Client: Which surface of this bacterial heme-binding protein does the antibody Fv cover?

Target: MNLELALRMCEASVKQAGREGALISVAVVDAGGHLVAFQRMDGSEIAGPALAPGKAYTAVAHRMSTADLAPLVAPGGELYGLAGDRYVCFGGGIPLRDSGEGRRVVGAVGVSGGTVAQDVACAEAAASLWDGG

Starting Fv: VH: QVQLVQSGAEVKKPGSSVKVSCKASGYTIAAFIMSWVRQAPGQGLEYLGYIWQQAGLINYNDKFKGRVTITADKSTSTAYMELSSLRSEDTAVYYCARPWTPENQSGLAVWGQGTMVTVSS VL: DVVMTQSPLSLPVTLGQPASISCRSSQSVLHSNGINYLYWFQQRPGQSPRRLIYKGSNRDSGVPDRFSGSGSGTDFTLKISRVEAEDVGVYYCMQDVDLSYTFGQGTKLEIK

Co-folded model of the target and the binder:
Amino acid sequence: MNLELALRMCEASVKQAGREGALISVAVVDAGGHLVAFQRMDGSEIAGPALAPGKAYTAVAHRMSTADLAPLVAPGGELYGLAGDRYVCFGGGIPLRDSGEGRRVVGAVGVSGGTVAQDVACAEAAASLWDGG
Amino acid sequence: QVQLVQSGAEVKKPGSSVKVSCKASGYTIAAFIMSWVRQAPGQGLEYLGYIWQQAGLINYNDKFKGRVTITADKSTSTAYMELSSLRSEDTAVYYCARPWTPENQSGLAVWGQGTMVTVSS
Amino acid sequence: DVVMTQSPLSLPVTLGQPASISCRSSQSVLHSNGINYLYWFQQRPGQSPRRLIYKGSNRDSGVPDRFSGSGSGTDFTLKISRVEAEDVGVYYCMQDVDLSYTFGQGTKLEIK
């Protein structure tokens, strides 16, 4: 993960927000969960600067998308109670994996500001630039 | 009624610059992808670039990178395209265009009337 | 870069007969959301372009129903079921999959 690619991922996410009719915040983090790039569209909700990095952090920390994590942390799910102050466990966070044998998580993207479906679509647009090598 | 109204025709010498304006009514231009397209006499349509202020994005066609500058002024609801180092090949009608609504930023649904720029010695 | 190729480039048609214009893209314009980001424009002599079809097959408001768009992925067709005198002009396809616009070369439709 480097700054040039992270900025391209943010741009791809924002372009997709235009197609969705959403105003988003998008964050890209490295393998350690540290912020590499962040963009906030004008007029997007004030929660975005917390939620978008939070979704990215959650995705890298748990090595799975926050959309996939969501049912697991709901009542009756295997990970009920995992969601707390630290994790944002609803769709819009996507881990980035290398193409090697271990499929190591090397970063993540997180998007917030639209509906969950819109946030996922914008995060997928960013993640699509990560080919997995 | 949504309209894009462009500045008038210009005659320019090679090596100079031109700045074409595009005034929007009805909507704040910051919310739209405001695009520029040109058409040389007898030729097809050629994309130059766009500005989308709400997203902080500007895009230029690589063919024109370094010579084209696209800006917008939210307070006057006006977008601008400036082309520098003009050549005779830059003689064309220049159009601004935008999507129909900011909720669906795809396609070029609304077009200005065009601005003829003639580059001759 | 996505290259858009139209055929034919010149299309003489008899009034009242159908017309068909092909557009092929060098890369798929079908987005993962299931939408083809492909558009058709008409430019009558001396006028600005007018959008006819958006997102592959959707007709814009006020466009006559004799115009239809079809296709998916890389191959698209604009059809005019019965050509009228007012249909004379140049037709362009365009894609904006990544908001990086490219146009076809244009097809000149004329009445023979």

Consultant: Mainly a helix near the N-terminus, with its neighboring loops. The complexes are predicted, and every effect on binding is computed from their interfaces, not measured. H: and L: mark heavy- and light-chain residues, numbered sequentially along each chain; target residues have no prefix. Each mutant is compared with the parent sequence, the best design so far.

Client: What happens with H:Glu103 to Asp and L:Tyr37 to Arg?

Consultant: The mutant is a far poorer predicted binder, with no reliable placement on the target. In the parent sequence, L:Tyr37 in CDR-L1 lies against Arg19, while H:Glu103 only brushes the helix end. Putting arginine beside arginine may cause repulsion, though neither substitution is tested alone.

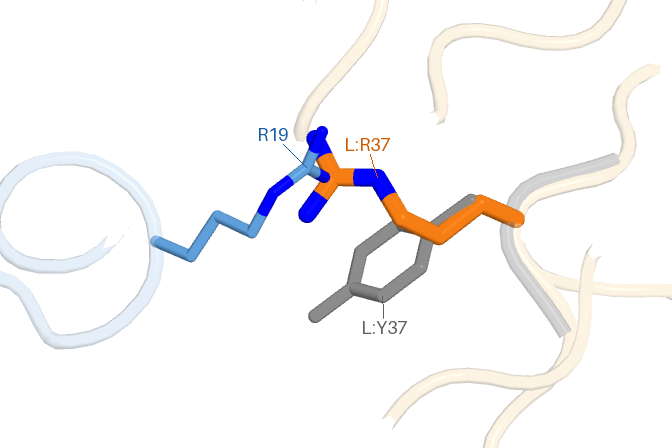
L:Tyr37 to Arg near Arg19, overlaid on the parent's pose, with the old side chain gray, the new orange and target residues blue. Dashes in these pictures mark polar contacts in a single prediction; the description keeps to bonds found in a majority of the models.

Client: And H:Gln54 to Asp, H:Leu57 to Ile and L:Val97 to Asn?

Consultant: These are predicted to be severely damaging, leaving the binding mode uncertain. Originally, H:Gln54 in CDR-H2 meets Leu23 and Asp42, H:Leu57 covers Glu11 and Val14, and the L:Val97 backbone hydrogen-bonds to Arg19. Aspartate might repel Asp42, and beta-branched isoleucine might fit the helix less well.

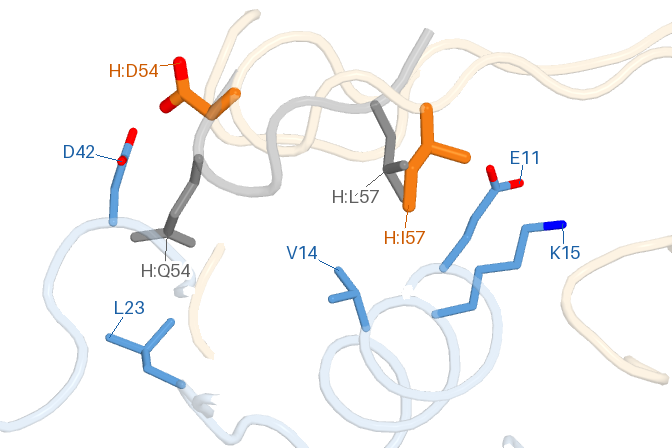
H:Leu57 to Ile and H:Gln54 to Asp, with Glu11, Val14, Leu23 and Asp42.

Client: What about H:Glu103 to Lys, L:Val97 to Tyr and L:Tyr101 to Glu?

Consultant: This scores above the parent sequence and replaces it. The substituted positions behave much as before: H:Lys103 skims the helix end, L:Tyr97 keeps the backbone bond, and L:Glu101 has no lasting contact. Elsewhere, H:Tyr50 and H:Leu57 settle against Lys15, H:Gln54 loses its hold on Asp42, and L:His31 trades hydrogen bonding for packing at Gln16. Lysine may complement nearby Glu20, but the contacts single out no cause.

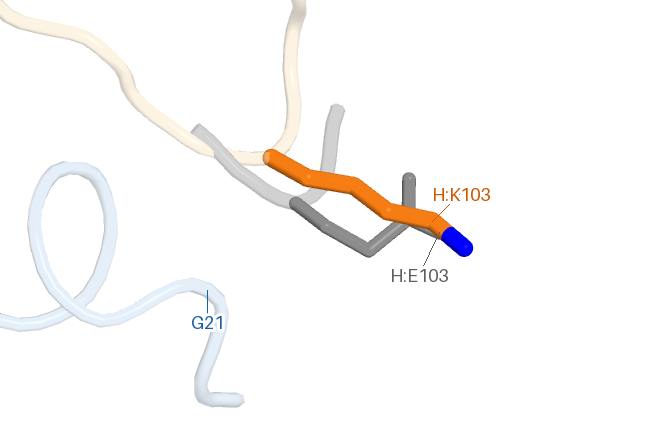
H:Glu103 to Lys beside Gly21.

Client: How do H:Trp52 to Arg, L:Ile35 to Thr and L:Arg59 to Leu fare?

Consultant: They are predicted to be strongly deleterious. H:Trp52 in CDR-H2 covers Val14, Gly18 and Met41, whereas the arginine meets Leu82 in a different binding pose. Neither light-chain position engages the target. A charged side chain probably suits that nonpolar patch poorly.

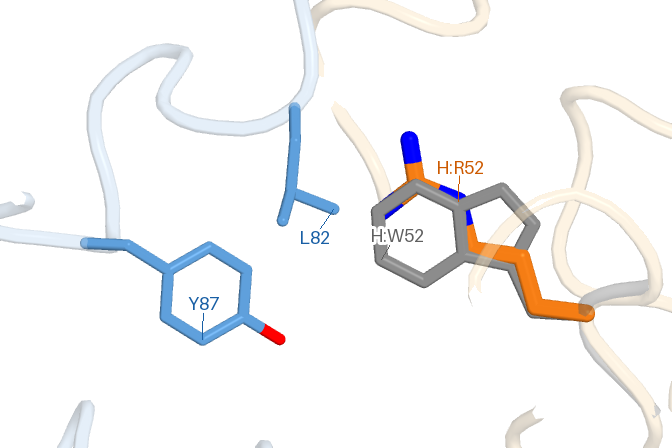
H:Trp52 to Arg with Leu82 and Tyr87, the old binder overlaid on the new pose.

Client: And H:Asn104 to Asp with L:Asp98 to Gly?

Consultant: The pair is predicted to be beneficial and is carried forward. H:Asp104 stays marginal, and L:Gly98 in CDR-L3 preserves backbone bonds to Lys15 and Arg19, which need no side chain. Lys15 gains packing from H:Ile33 and a salt bridge with L:Asp96. Glycine's flexibility may help the loop present that aspartate.

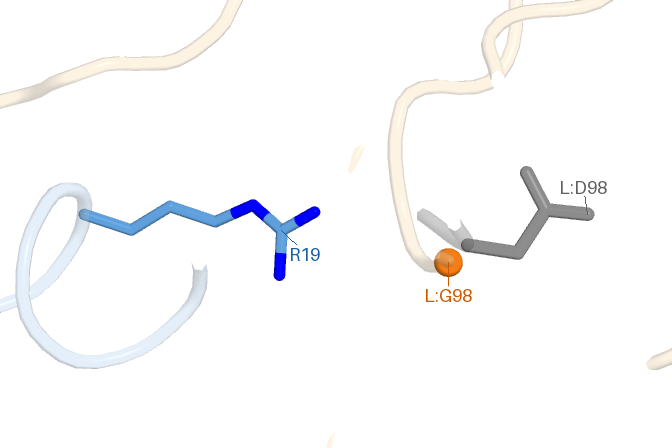
L:Asp98 to Gly beside Arg19.

Client: What follows from H:Trp52 to Leu and L:Tyr97 to Gln?

Consultant: A much poorer predicted binder. Leucine fails to hold the tryptophan's patch, L:Gln97 only grazes Arg19, and H:Ile33 and H:Ser106 lose Lys15 and Arg19, respectively. Together with the arginine mutant, this suggests a need for a broad, flat ring, which can lie close to the helix where Gly18 leaves room.

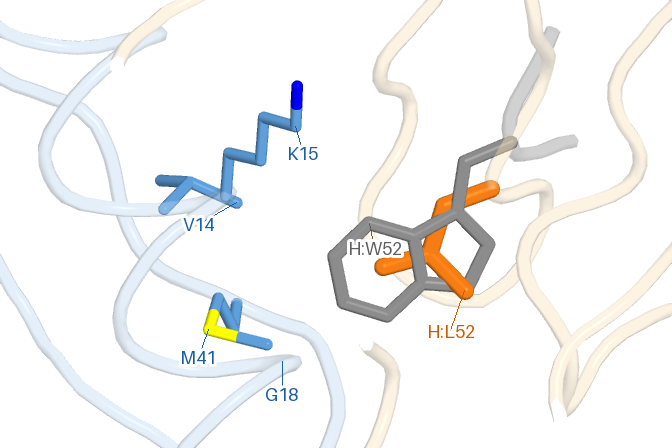
H:Trp52 to Leu with Val14, Lys15, Gly18 and Met41.

Client: What of H:Ala31 to Gly, H:Thr101 to Ser and H:Leu108 to Met?

Consultant: They are predicted to be neutral, so the parent sequence stays. None of these loop positions steadily touches the target before or after. A salt bridge appears between L:Glu101 and Lys15 without evident benefit.

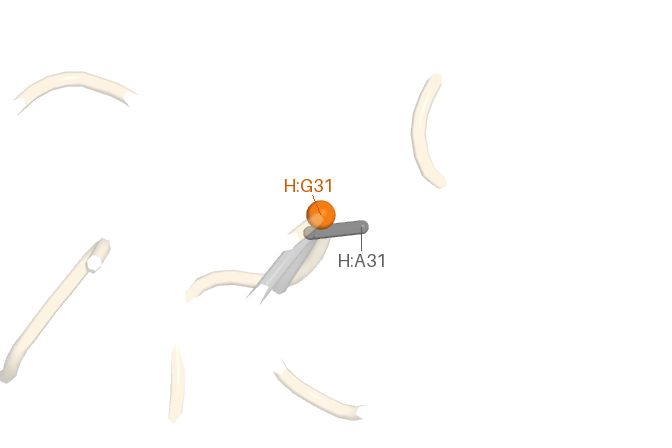
H:Ala31 to Gly, with no target residue close enough to draw.

Client: And L:His31 to Thr, L:Asp96 to Phe and L:Gly98 to Tyr?

Consultant: This mutant scores below the parent sequence. Threonine gives up the histidine's contacts with Gln16 and with Ala121 on the C-terminal helix. Phenylalanine rests against Lys15 but cannot replace the salt bridges to Lys15 and Arg19, and L:Tyr98 loses the glycine's backbone bonds. Any of these polar losses could contribute.

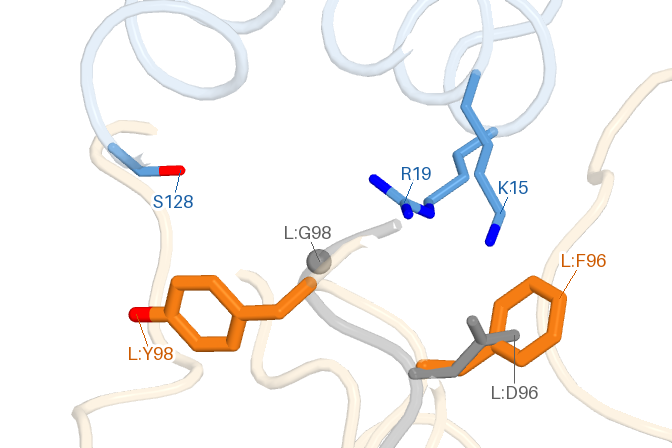
L:Asp96 to Phe and L:Gly98 to Tyr, with Lys15, Arg19 and Ser128.

Client: How about H:Thr28 to Asn, H:Gln54 to Asn and L:His31 to Asn?

Consultant: That gives a better predicted binder, the new parent sequence. L:Asn31 leaves Gln16, keeps the hydrogen bond to the Ala121 backbone and adds one to Glu124. L:Tyr97 now leans on Ala125, while H:Trp52 slips off Met41. Both substituted heavy-chain positions remain peripheral, so the light-chain amide, a good donor for a carboxylate, is the likeliest contributor.

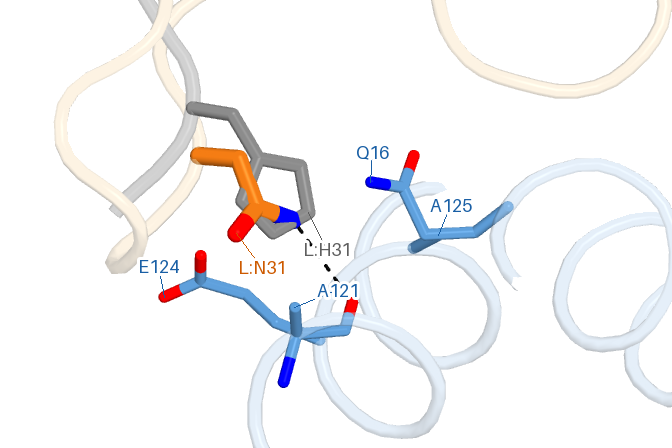
L:His31 to Asn with Gln16, Ala121, Glu124 and Ala125.

Client: What happens with L:Asn31 to His and L:Tyr97 to Leu?

Consultant: The combination is predicted to be deleterious. Histidine regains Gln16, but the bonds to Glu124 from this position and the L:Ser32 backbone disappear. L:Leu97 exchanges Ala125 packing for a backbone bond to Arg19, and L:Leu99 loses Arg8 and Leu129. The fit along the C-terminal helix seems to suffer.

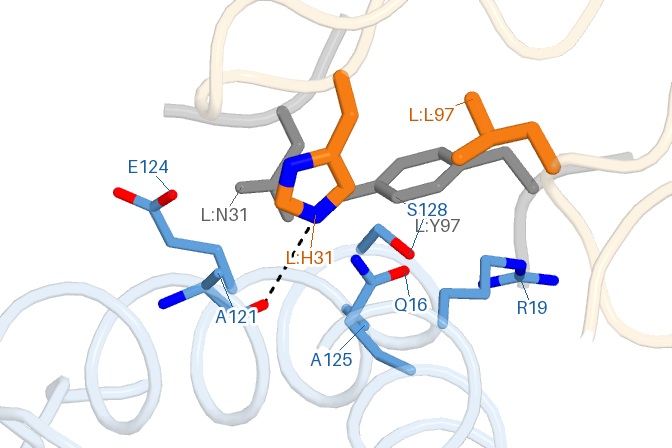
L:Asn31 to His and L:Tyr97 to Leu, with Gln16, Arg19, Glu124 and Ala125.

Client: And H:Asp104 to Tyr, L:Asp96 to Ser and L:Leu99 to His?

Consultant: These score far below the parent sequence, and no dependable complex emerges. Beforehand, H:Asp104 is marginal, L:Asp96 pairs with Lys15, and L:Leu99 nestles among Arg8, Glu11, Ala12 and Leu129. Removing the charge while making the leucine site polar plausibly undermines CDR-L3's anchoring.

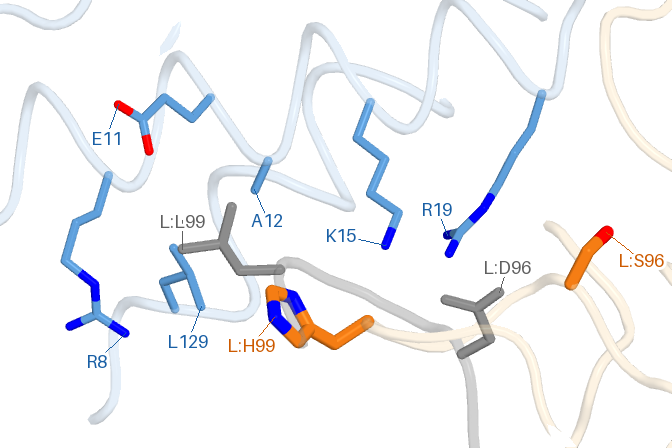
L:Leu99 to His and L:Asp96 to Ser, with Arg8, Ala12, Lys15, Arg19 and Leu129.

Client: What about H:Leu57 to Tyr, L:Gln27 to Asn and L:Asn31 to His?

Consultant: The result is a poorer predicted binder. H:Tyr57 retains Glu11 and Val14 and adds a hydrogen bond to Gln39, while L:Asn27 sheds only glancing contacts. Histidine again comes with lost bonds to Glu124 and lost Ala125 packing, which may outweigh the addition.

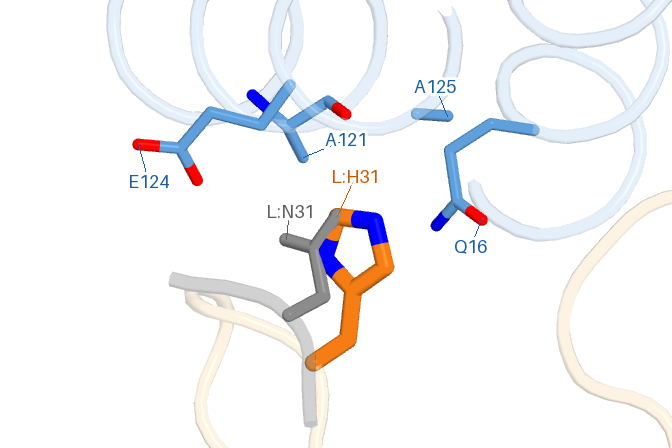
L:Asn31 to His with Gln16, Ala121, Glu124 and Ala125.

Client: How do H:Gln105 to Ser and L:Asn31 to Leu fare?

Consultant: Together they are predicted to be highly damaging. H:Ser105 in CDR-H3 still contacts Gly18, but bonds through its side chain instead of its backbone. L:Leu31 touches Gln16, Ala121 and Glu124 without the asparagine's hydrogen bonds. Packing probably cannot replace those, though the serine may share responsibility.

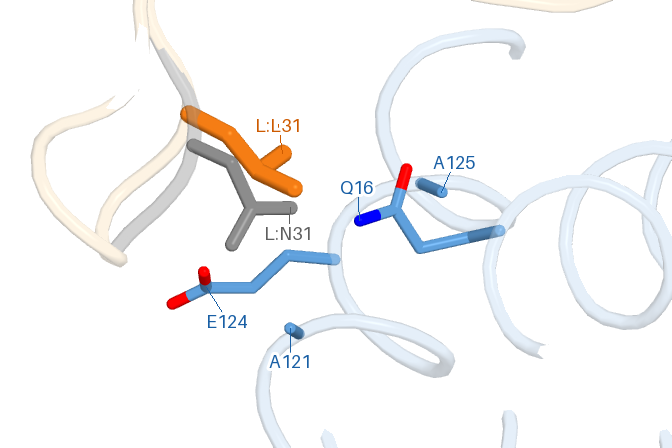
L:Asn31 to Leu with Gln16, Ala121, Glu124 and Ala125.

Client: And H:Ile33 to Trp with L:Gln27 to Leu?

Consultant: The pair is predicted to be tolerated, without gain, so the parent sequence stands. Tryptophan in CDR-H1 lies against Lys15 as isoleucine does, and L:Leu27 makes no lasting contact. H:Trp52 recovers Met41, perhaps offsetting loss of the L:Asp96 salt bridge and the L:Gly98 bond to Arg19.

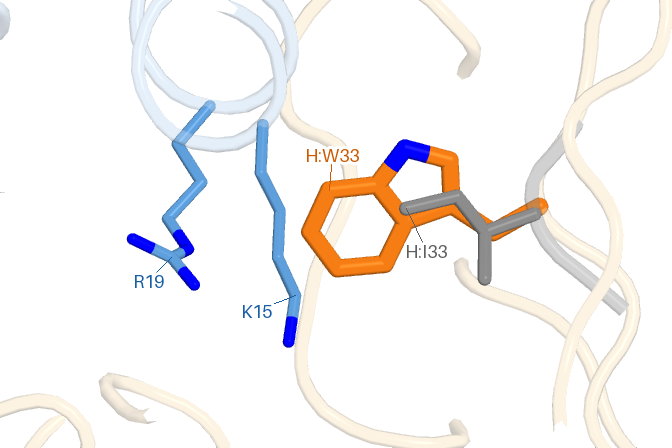
H:Ile33 to Trp with Lys15 and Arg19.

Client: Which design is best overall?

Consultant: The one carrying H:Asn28, H:Asn54, H:Lys103, H:Asp104, L:Asn31, L:Tyr97, L:Gly98 and L:Glu101, a far better predicted binder than the start.

Final Fv: VH: QVQLVQSGAEVKKPGSSVKVSCKASGYNIAAFIMSWVRQAPGQGLEYLGYIWQNAGLINYNDKFKGRVTITADKSTSTAYMELSSLRSEDTAVYYCARPWTPKDQSGLAVWGQGTMVTVSS VL: DVVMTQSPLSLPVTLGQPASISCRSSQSVLNSNGINYLYWFQQRPGQSPRRLIYKGSNRDSGVPDRFSGSGSGTDFTLKISRVEAEDVGVYYCMQDYGLSETFGQGTKLEIK

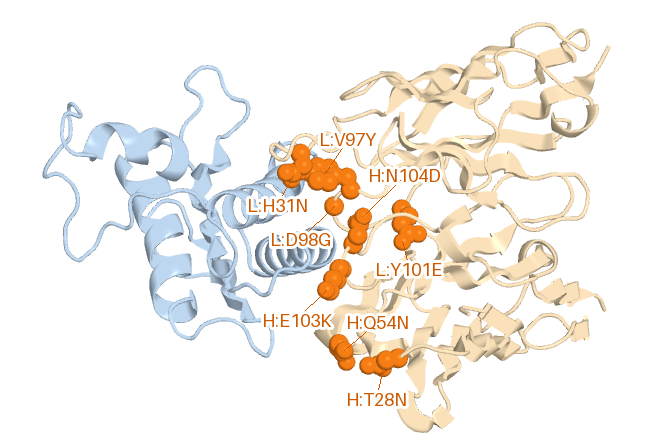
The final complex, target pale blue and binder pale orange, with side chains that differ from the start as orange spheres.

Client: What does this target want from a binder?

Consultant: The predictions favor a broad aromatic ring, H:Trp52, over Val14 and Gly18, with the H:Gln105 backbone bonded to Gly18 and L:Tyr37 against Arg19. In CDR-L3 they favor acidic L:Asp96 by Lys15, aromatic L:Tyr97 on Ala125, small L:Gly98, and nonpolar L:Leu99 between the helices. In CDR-L1, they prefer the compact amide of L:Asn31, linking Ala121 and Glu124.

Because the substitutions come in groups, each preference is an inference. The predictions argue against shrinking or charging the tryptophan site, putting like charges beside Arg19 or Asp42, and trading the light chain's hydrogen bonds and salt bridges for nonpolar bulk.